Substitutions in a nanobody against S-adenosylmethionine decarboxylase

The binder covered a mostly helical surface, edged by loops, on S-adenosylmethionine decarboxylase from a Paracoccaceae bacterium. Nonpolar side chains lay among acidic and basic ones across this patch. Every structure and every verdict on binding here came from computation, and none from measurement.

Target sequence: MHSHILLKATLDASNPLLTNTVFGSSFLIEWIRMNGMNIIGKPVMHKFETQKDCVNKPGGISGIALLCESHVSIHTYPEIQTIYADMFSCKILDKEKNLSFIKRYEPKSMDFDLIFRN

Starting nanobody (VHH), 123 residues: QVQLQESGGGLVQAGGSLRLTCALSERYFRFMSSGWFRQPPGKEREFVASLLGVLGETHYTDSVKGRFTISRDNAENTLYLQMNSLKTEDTAVYYCAAQPSPYAMREETVDYWGQGTQVTVSS

In silico complex, binder last:
């Protein structure tokens, strides 16, 4: 059985998760660790300095981290103060634990879904 | 702009206790790793204790385990080091440190340093 978390959240414009790859990398690593999982290698992070490559993402970041049979990702959109993230996991994830972790990043609003895939 | 200010240092007899405080001026301090380093007289600055990232995993150098306790008050943006059963070899300038990364804190990974506070343990 696999779990899939789908997250959309809005943040304060000054929240460094929107634009700073080090904070984005830290978010992915800590999200993995709080669920008792271990990352393979380091997160792959990218900072978008121009809009040429991606619509509505100037100044934003994208990142992905691999686990043995799982992944975690983030994409941020500073112009609309929004992040999209997901976690696909071979473990049964706890909804309340993961909500509590996300709330530490001070979202203004969030859409959080936990889906179990048999 | 991250500014760190230590306080609580001083002179104490061996076996005594001291509580160091570090005030941080960063709203997003709670996303960061923070910790304490010390520089004994005539020696290089060395790691003492850390509280890593948002999850707050604690780590201590072996010589202070069981005697020192690191803690953080996120509402007050304050880091503490409770130092019990002090020994003369604990005499040093103690520095508050912070970094965005949740990896182990080392002198070369720390982005922000305090000014330092002197702790002197007399026998």
């Amino acid at each position: 059985m696999h779990s899939h978390i789908l997250l959309k959240a809005t943040l304060d414009a000054s929240n460094p998760l929107l634009t700073n790859t080090v904070f984005g990398s830290s978010f992915l690593i800590e999200w993995i660790r709080m669920n008792g999982m271990n990352i393979i290698g380091k997160p792959v992070m990218h900072k978008f300095e121009t809009q040429k490559d991606c619509v509505n993402k100037p100044g934003g970041i994208s990142g992905i981290a691999l686990l043995c049979e799982s992944h975690v990702s983030i994409h941020t959109y500073p112009e609309i103060q929004t992040i999209y993230a997901d976690m696909f996991s071979c473990k049964i994830l706890d909804k309340e634990k993961n909500l509590s972790f996300i709330k530490r990043y001070e979202p203004k609003s969030m859409d959080f879904d936990l889906i179990f895939r048999n | 702009q991250v500014q760190l200010q230590e306080s609580g240092g001083g002179l104490v007899q061996a076996g005594g206790s001291l509580r160091l405080t570090c005030a941080l001026s960063e709203r997003y301090f709670r996303f960061m790793s923070s910790g304490w380093f010390r520089q004994p007289p005539g020696k290089e600055r060395e790691f003492v204790a850390s509280l890593l990232g948002v999850l707050g995993e604690t780590h201590y150098t072996d010589s202070v385990k069981g005697r020192f306790t690191i803690s953080r008050d996120n509402a007050e943006n304050t880091l503490y080091l409770q130092m019990n059963s002090l020994k003369t070899e604990d005499t040093a300038v103690y520095y508050c440190a912070a970094q965005p990364s949740p990896y182990a804190m080392r002198e070369e990974t720390v982005d922000y340093w305090g000014q330092g506070t002197q702790v002197t343990v007399s026998s």

Numbering ran sequentially along each chain and followed no antibody scheme. In the starting model, the binder's CDR1 lay against target D12, S14, N15, P16, F23, Y105 and E106. CDR2 met target E30, M34, F101, R104 and Y105, while CDR3 lay along the helical stretch from target V22 to E30. Each candidate was a substitution in the binder, compared with the current lead, which was initially the starting design.

The first candidate was P102→L in CDR3, where the proline had rested against target S26, I29 and E30. With P102→L in place, the binder was predicted to outbind the current lead. Leucine kept the same partners, although binder Y103 lost touch with target I29. A branched aliphatic side chain may have fitted the helix surface better, or removing the proline ring may have relaxed the loop. This candidate became the current lead.

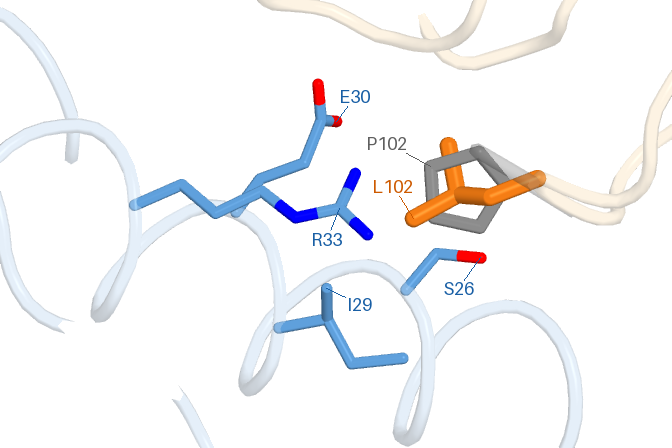
P102→L near target S26, I29, E30 and R33, with the old side chain in gray, the new one in orange and target residues in blue. Dashes in these pictures mark polar contacts in a single prediction; some don't hold up in repeat predictions, and the text doesn't count them.

S101→G removed a CDR3 side chain that only grazed target V22 and S26. The predicted affinity stayed about where it was. Glycine remained just as peripheral, so the serine side chain probably contributed little. The salt bridge from binder R27 to target D12 and the backbone hydrogen bond from binder P100 to target S26 disappeared without evident cost. The lead was unchanged.

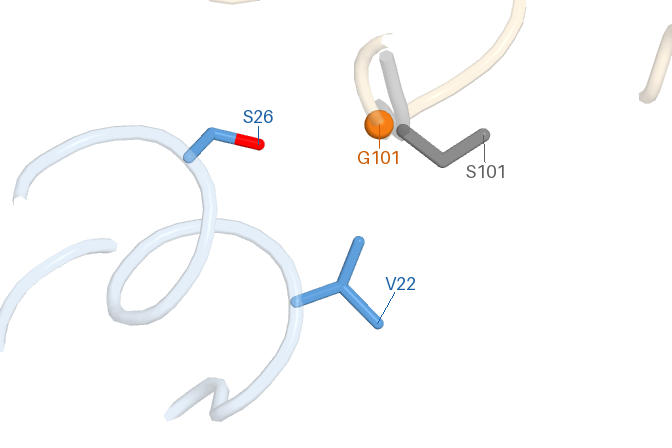
S101→G beside target V22 and S26.

G53→R put a long, charged side chain on a CDR2 glycine that had brushed target E30. The computed affinity showed a steep decline from the current lead. No reliable pose emerged, so the new contacts could not be read. A nearby glutamate might seem to invite arginine, but there was probably too little room for it.

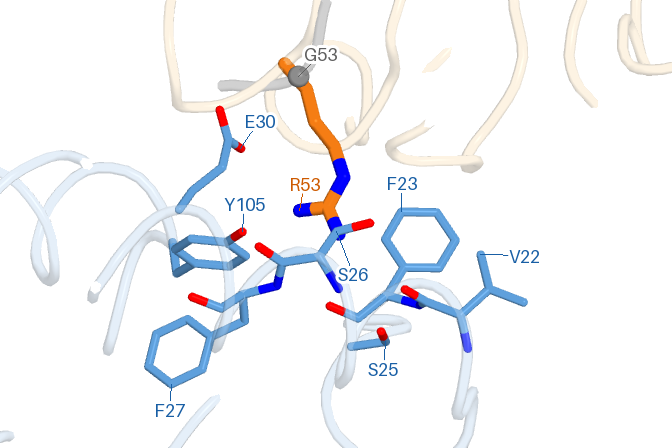
G53→R, laid onto the earlier design's pose, with surrounding target residues including F23, S26, F27, E30 and Y105.

L55→P replaced a CDR2 leucine that lay against target E30, M34 and F101 and made a backbone hydrogen bond to E30. The prediction flagged it as probably far looser than the current lead. The binder could not be placed with confidence. Proline has no backbone NH and less reach than leucine, so it may have compromised both the hydrogen bond and the nonpolar contact.

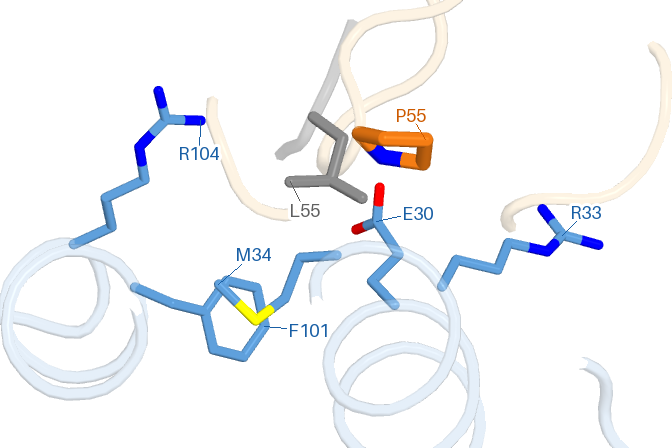
L55→P, laid onto the earlier design's pose, near target E30, M34 and F101.

L55→F offered an aromatic ring to the same site among target E30, M34 and F101. The modelled consequence was greatly weakened binding. Again there was no trustworthy pose. Since phenylalanine is also hydrophobic, the result suggested that shape mattered here, with a broad, flat ring unable to stand in for leucine.

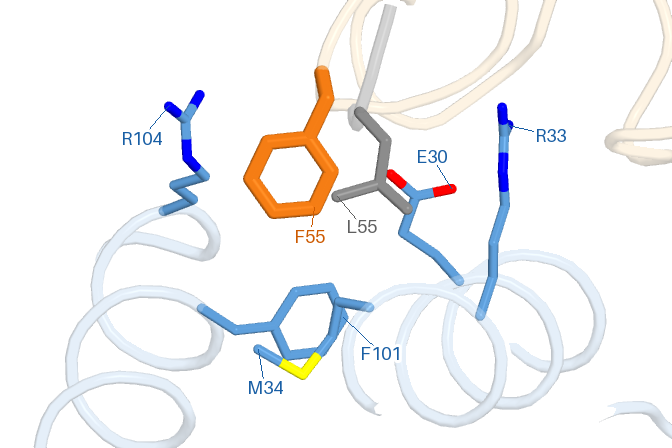
L55→F near target E30, R33, M34, F101 and R104.

S101→L enlarged the CDR3 serine that skimmed target V22 and S26. With it in place, the binder was predicted to underperform the current lead by a wide margin. Leucine made contact with V22, but binder P100 lost both its own contact with V22 and its backbone hydrogen bond to S26. Glycine had lost that bond harmlessly, so the likelier problem was bulk displacing P100.

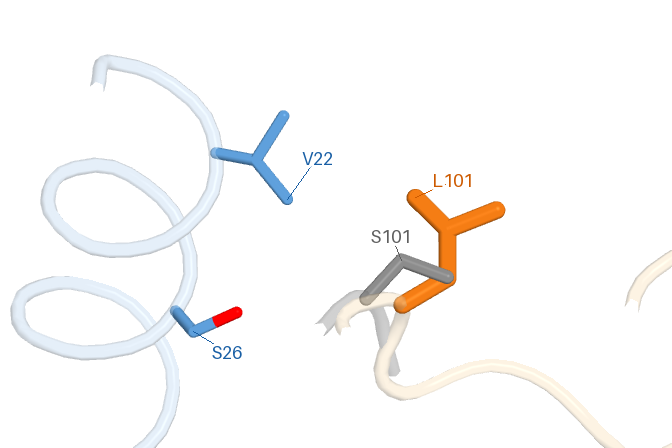
S101→L beside target V22 and S26.

L102→V shortened the CDR3 side chain lying against target S26, I29 and E30. The predicted affinity rose. Valine kept those partners and added a backbone hydrogen bond to S26. Binder Y103 returned to target I29, while binder R27 lost its salt bridge to target E106. The more compact side chain plausibly let the loop settle closer to the helix. This candidate became the current lead, and later ones were built on it.

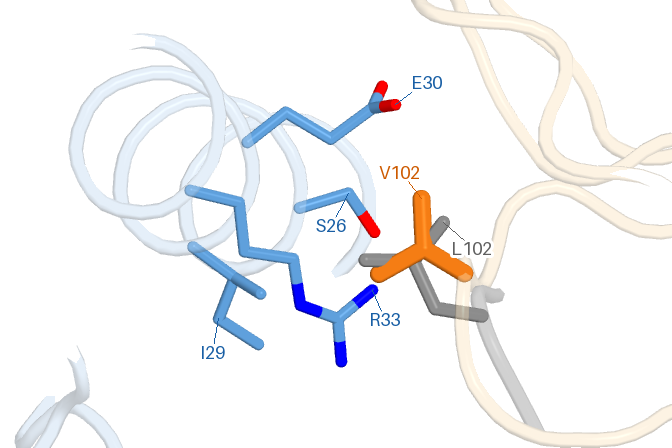
L102→V near target S26, I29, E30 and R33.

Y103→D exchanged the CDR3 ring resting on target I29 for a small acidic group. The computed affinity showed no real departure from the current lead. Aspartate made no lasting contact with the target, and binder Y28 lost a hydrogen bond to target D12. The tyrosine's contact therefore seemed to be worth little. The substitution was not kept.

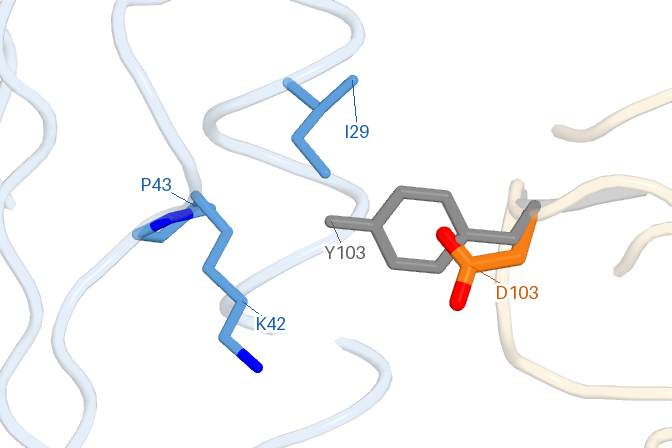
Y103→D near target I29, K42 and P43.

L55→R introduced a positive charge at the CDR2 leucine that met target E30, M34 and F101. It was flagged in the prediction as probably much looser than the current lead. The binder took a different pose, with the arginine lying against target E106 and forming a salt bridge to it. That pairing apparently could not make up for abandoning the original, largely nonpolar site.

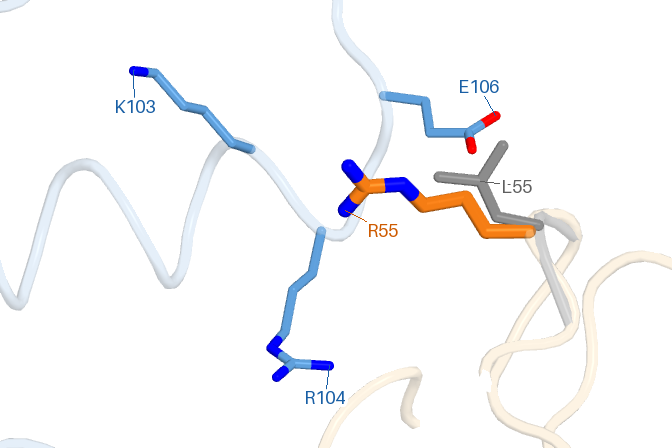
L55→R near target K103, R104 and E106, with the old binder laid onto the new pose.

G53→A added a methyl group to the CDR2 glycine at the margin of target E30. The expected consequence was preserved binding. Alanine made fuller contact with E30, to no clear benefit. Together with the arginine result, this suggested space for a very small side chain but not a long one. The lead kept its glycine.

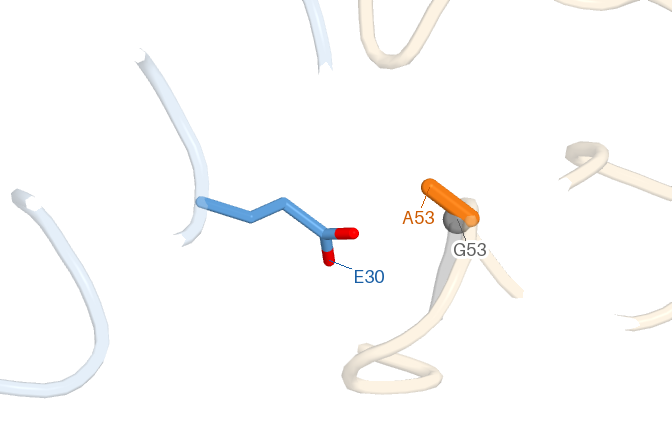
G53→A beside target E30.

L55→K placed a flexible amine where the leucine had touched target E30, M34 and F101. With lysine there, the modelled binder fell far short of the current lead. The pose changed, and the lysine found no stable partner. As with arginine, the nearby E30 was evidently not enough to accommodate a charge beside methionine and phenylalanine.

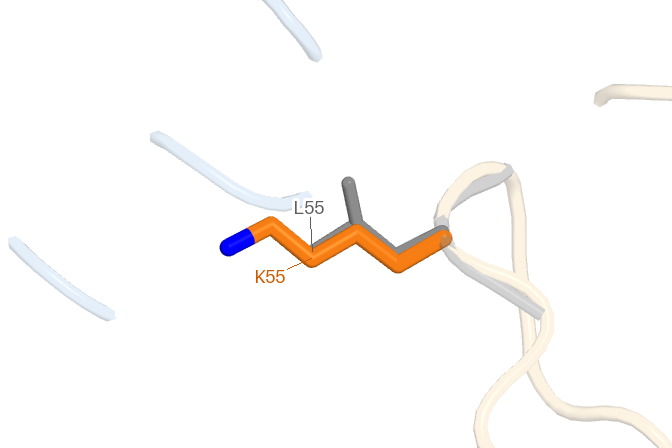
L55→K, with the old binder laid onto the new pose and no target residue close enough to be drawn.

P100→L altered the CDR3 proline that sat against target V22 and F23 and hydrogen-bonded through its backbone to S26. The predicted affinity fell. Leucine still reached V22 and F23, but the bond to S26 was gone, as was the one from binder Y28 to target D12. Each had been lost elsewhere without penalty, so proline's compact shape and restraint of the loop may have mattered more.

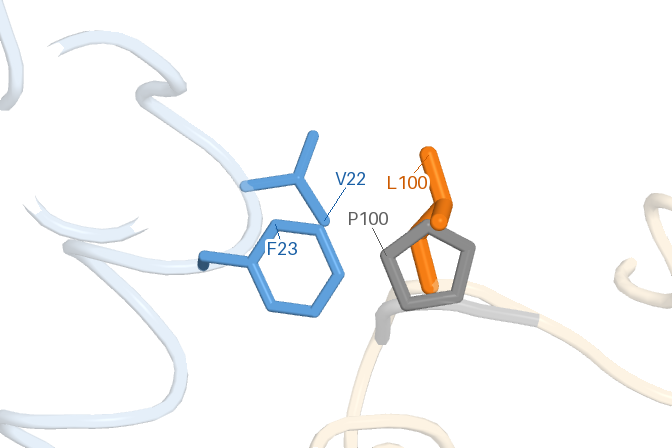
P100→L against target V22 and F23.

L52→E made an acid of a CDR2 leucine that had only slight contact with target E30. The computed affinity declined sharply from the current lead. Glutamate formed a salt bridge with target R33, but the pose shifted. Binder V2 and E26 came against target F23, with E26 also reaching P16. Binder R27 lost its salt bridge to target D12, and binder Y28 lost its hydrogen bonds to D12 and S14. Repulsion from target E30, or loss of leucine's support for the loop, may have driven the shift.

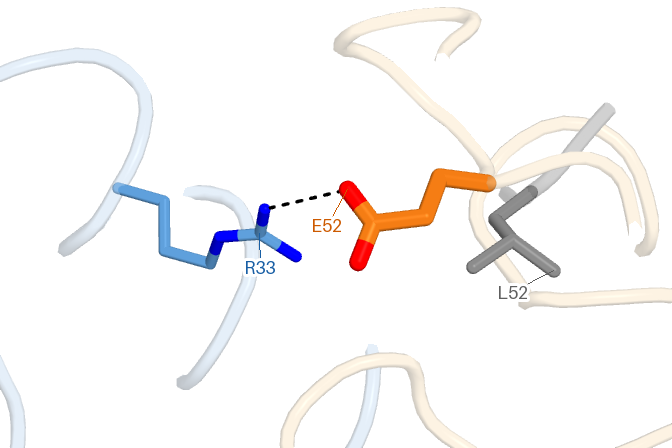
L52→E with target R33.

V54→W enlarged a CDR2 valine that lay against target R104 and Y105, with backbone hydrogen bonds to target E30 and R104. The prediction marked it as probably far looser than the current lead. Tryptophan touched target F101 and R104 and kept the bond to E30, but gave up the Y105 contact and the bond to R104. CDR1 contacts were rearranged too: binder R27 gained target E106, and binder R30 and F31 gained R104, while binder Y28 came away from target D12 and S14. The large ring probably disturbed how both loops sat.

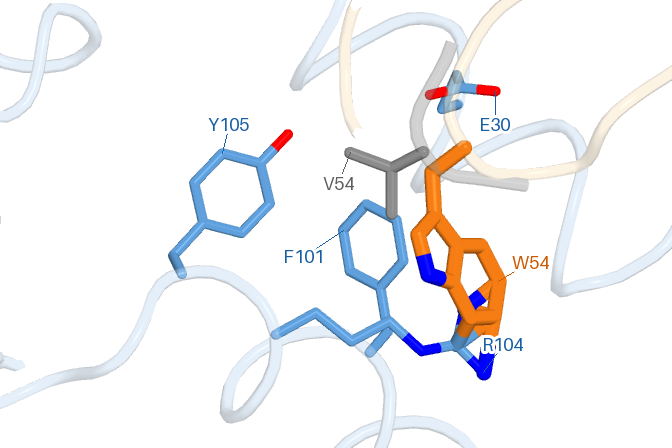
V54→W among target E30, F101, R104 and Y105.

V102→Y put an aromatic ring at the CDR3 position that contacted target S26, I29 and E30 and bonded through its backbone to S26. The modelled consequence was much weaker binding. Tyrosine retained all of this and also reached target R33, while binder P100 lost its hydrogen bond to S26. These contacts did not explain so large a drop, though the ring may have crowded a site better suited to valine or leucine.

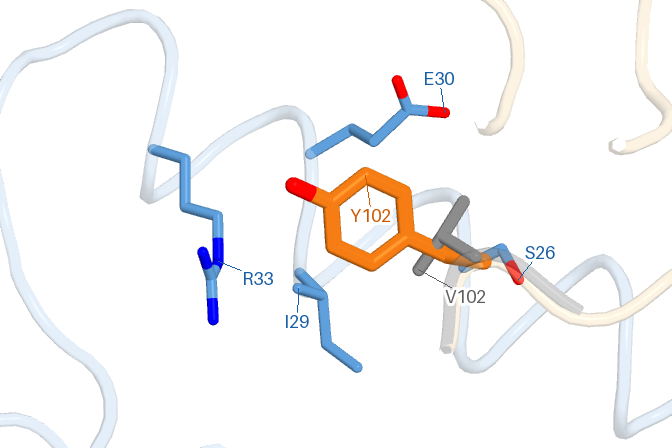
V102→Y near target S26, I29, E30 and R33.

Y103→N replaced the CDR3 tyrosine on target I29 with a small, neutral amide. With it in place, the binder was predicted roughly to match the current lead. Asparagine only brushed I29. This agreed with the aspartate result and pointed to a tolerant position at the rim of the interface. Tyrosine stayed in the lead.

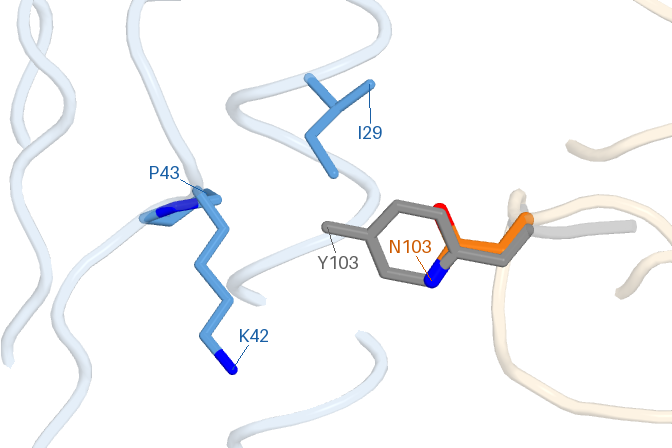
Y103→N near target I29, K42 and P43.

L55→A trimmed the CDR2 leucine that reached target E30, M34 and F101. The predicted affinity dropped steeply. Alanine kept the backbone hydrogen bond to E30 but lost the side-chain packing, and binder Y28 lost its bond to target D12. The backbone bond alone was thus apparently insufficient, and leucine's filling of the site seemed to be what counted.

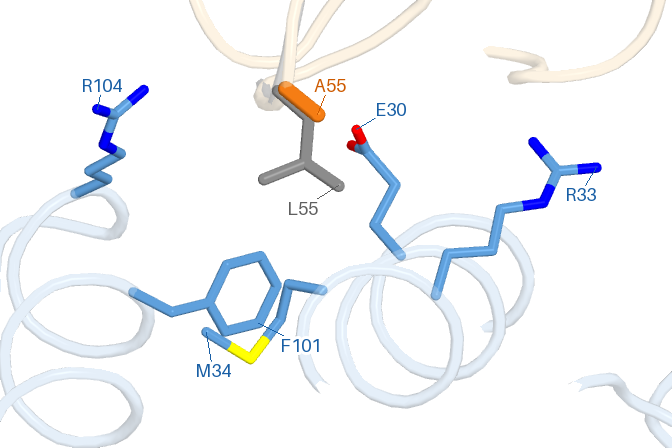
L55→A near target E30, M34 and F101.

F31→W enlarged the CDR1 ring that lay among target N15, P16, F23 and Y105. The computed affinity was essentially that of the current lead. Tryptophan kept those partners, reached target E106 and hydrogen-bonded to the backbone of target R104. Binder R27 switched its salt bridge from target D12 to E106, and binder Y28 lost its hydrogen bonds to D12 and S14. The gains and losses may have cancelled, and the substitution was not adopted.

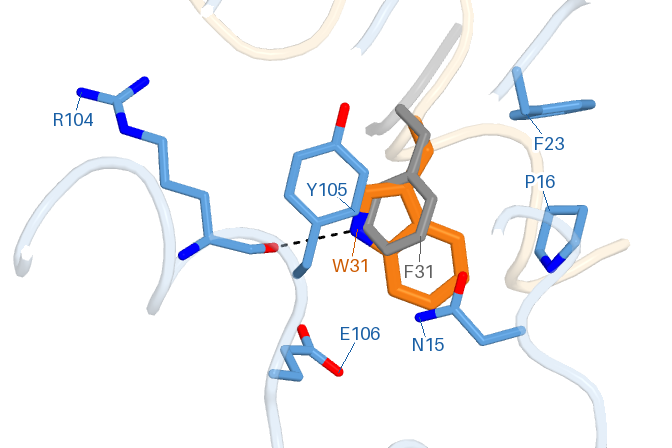
F31→W among target N15, P16, F23, R104, Y105 and E106.

The best design overall differed from the start only by P102→V, reached by way of leucine. It was predicted to bind far better than the starting nanobody, and its interface was modelled with confidence.

Final sequence: QVQLQESGGGLVQAGGSLRLTCALSERYFRFMSSGWFRQPPGKEREFVASLLGVLGETHYTDSVKGRFTISRDNAENTLYLQMNSLKTEDTAVYYCAAQPSVYAMREETVDYWGQGTQVTVSS

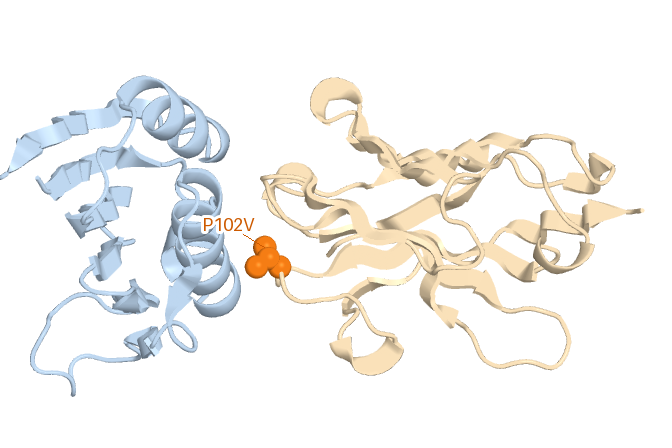
The whole final complex, with the target in pale blue, the binder in pale orange and the side chain that differs from the start as orange spheres.

For this target, the predictions favored closely fitting, modestly sized nonpolar side chains in CDR2 and CDR3. Binder position 55 needed leucine against target E30, M34 and F101, since every replacement tried fared much worse. Position 102 did best with valine against target S26, I29 and E30. Proline was preferred at 100, against target V22 and F23, and valine at 54, against target R104 and Y105. In CDR1, either phenylalanine or tryptophan served at 31. Binder R27, Y28, R30 and M32 completed that side of the interface but were not varied.

The predictions also favored keeping binder positions 53 and 101 small, while 103 tolerated small polar residues. They argued against large rings at 54, 55 and 102, and against the charges tried at 52, 53 and 55. A new salt bridge or an extra contact did not improve predicted binding when it came at the expense of the existing fit.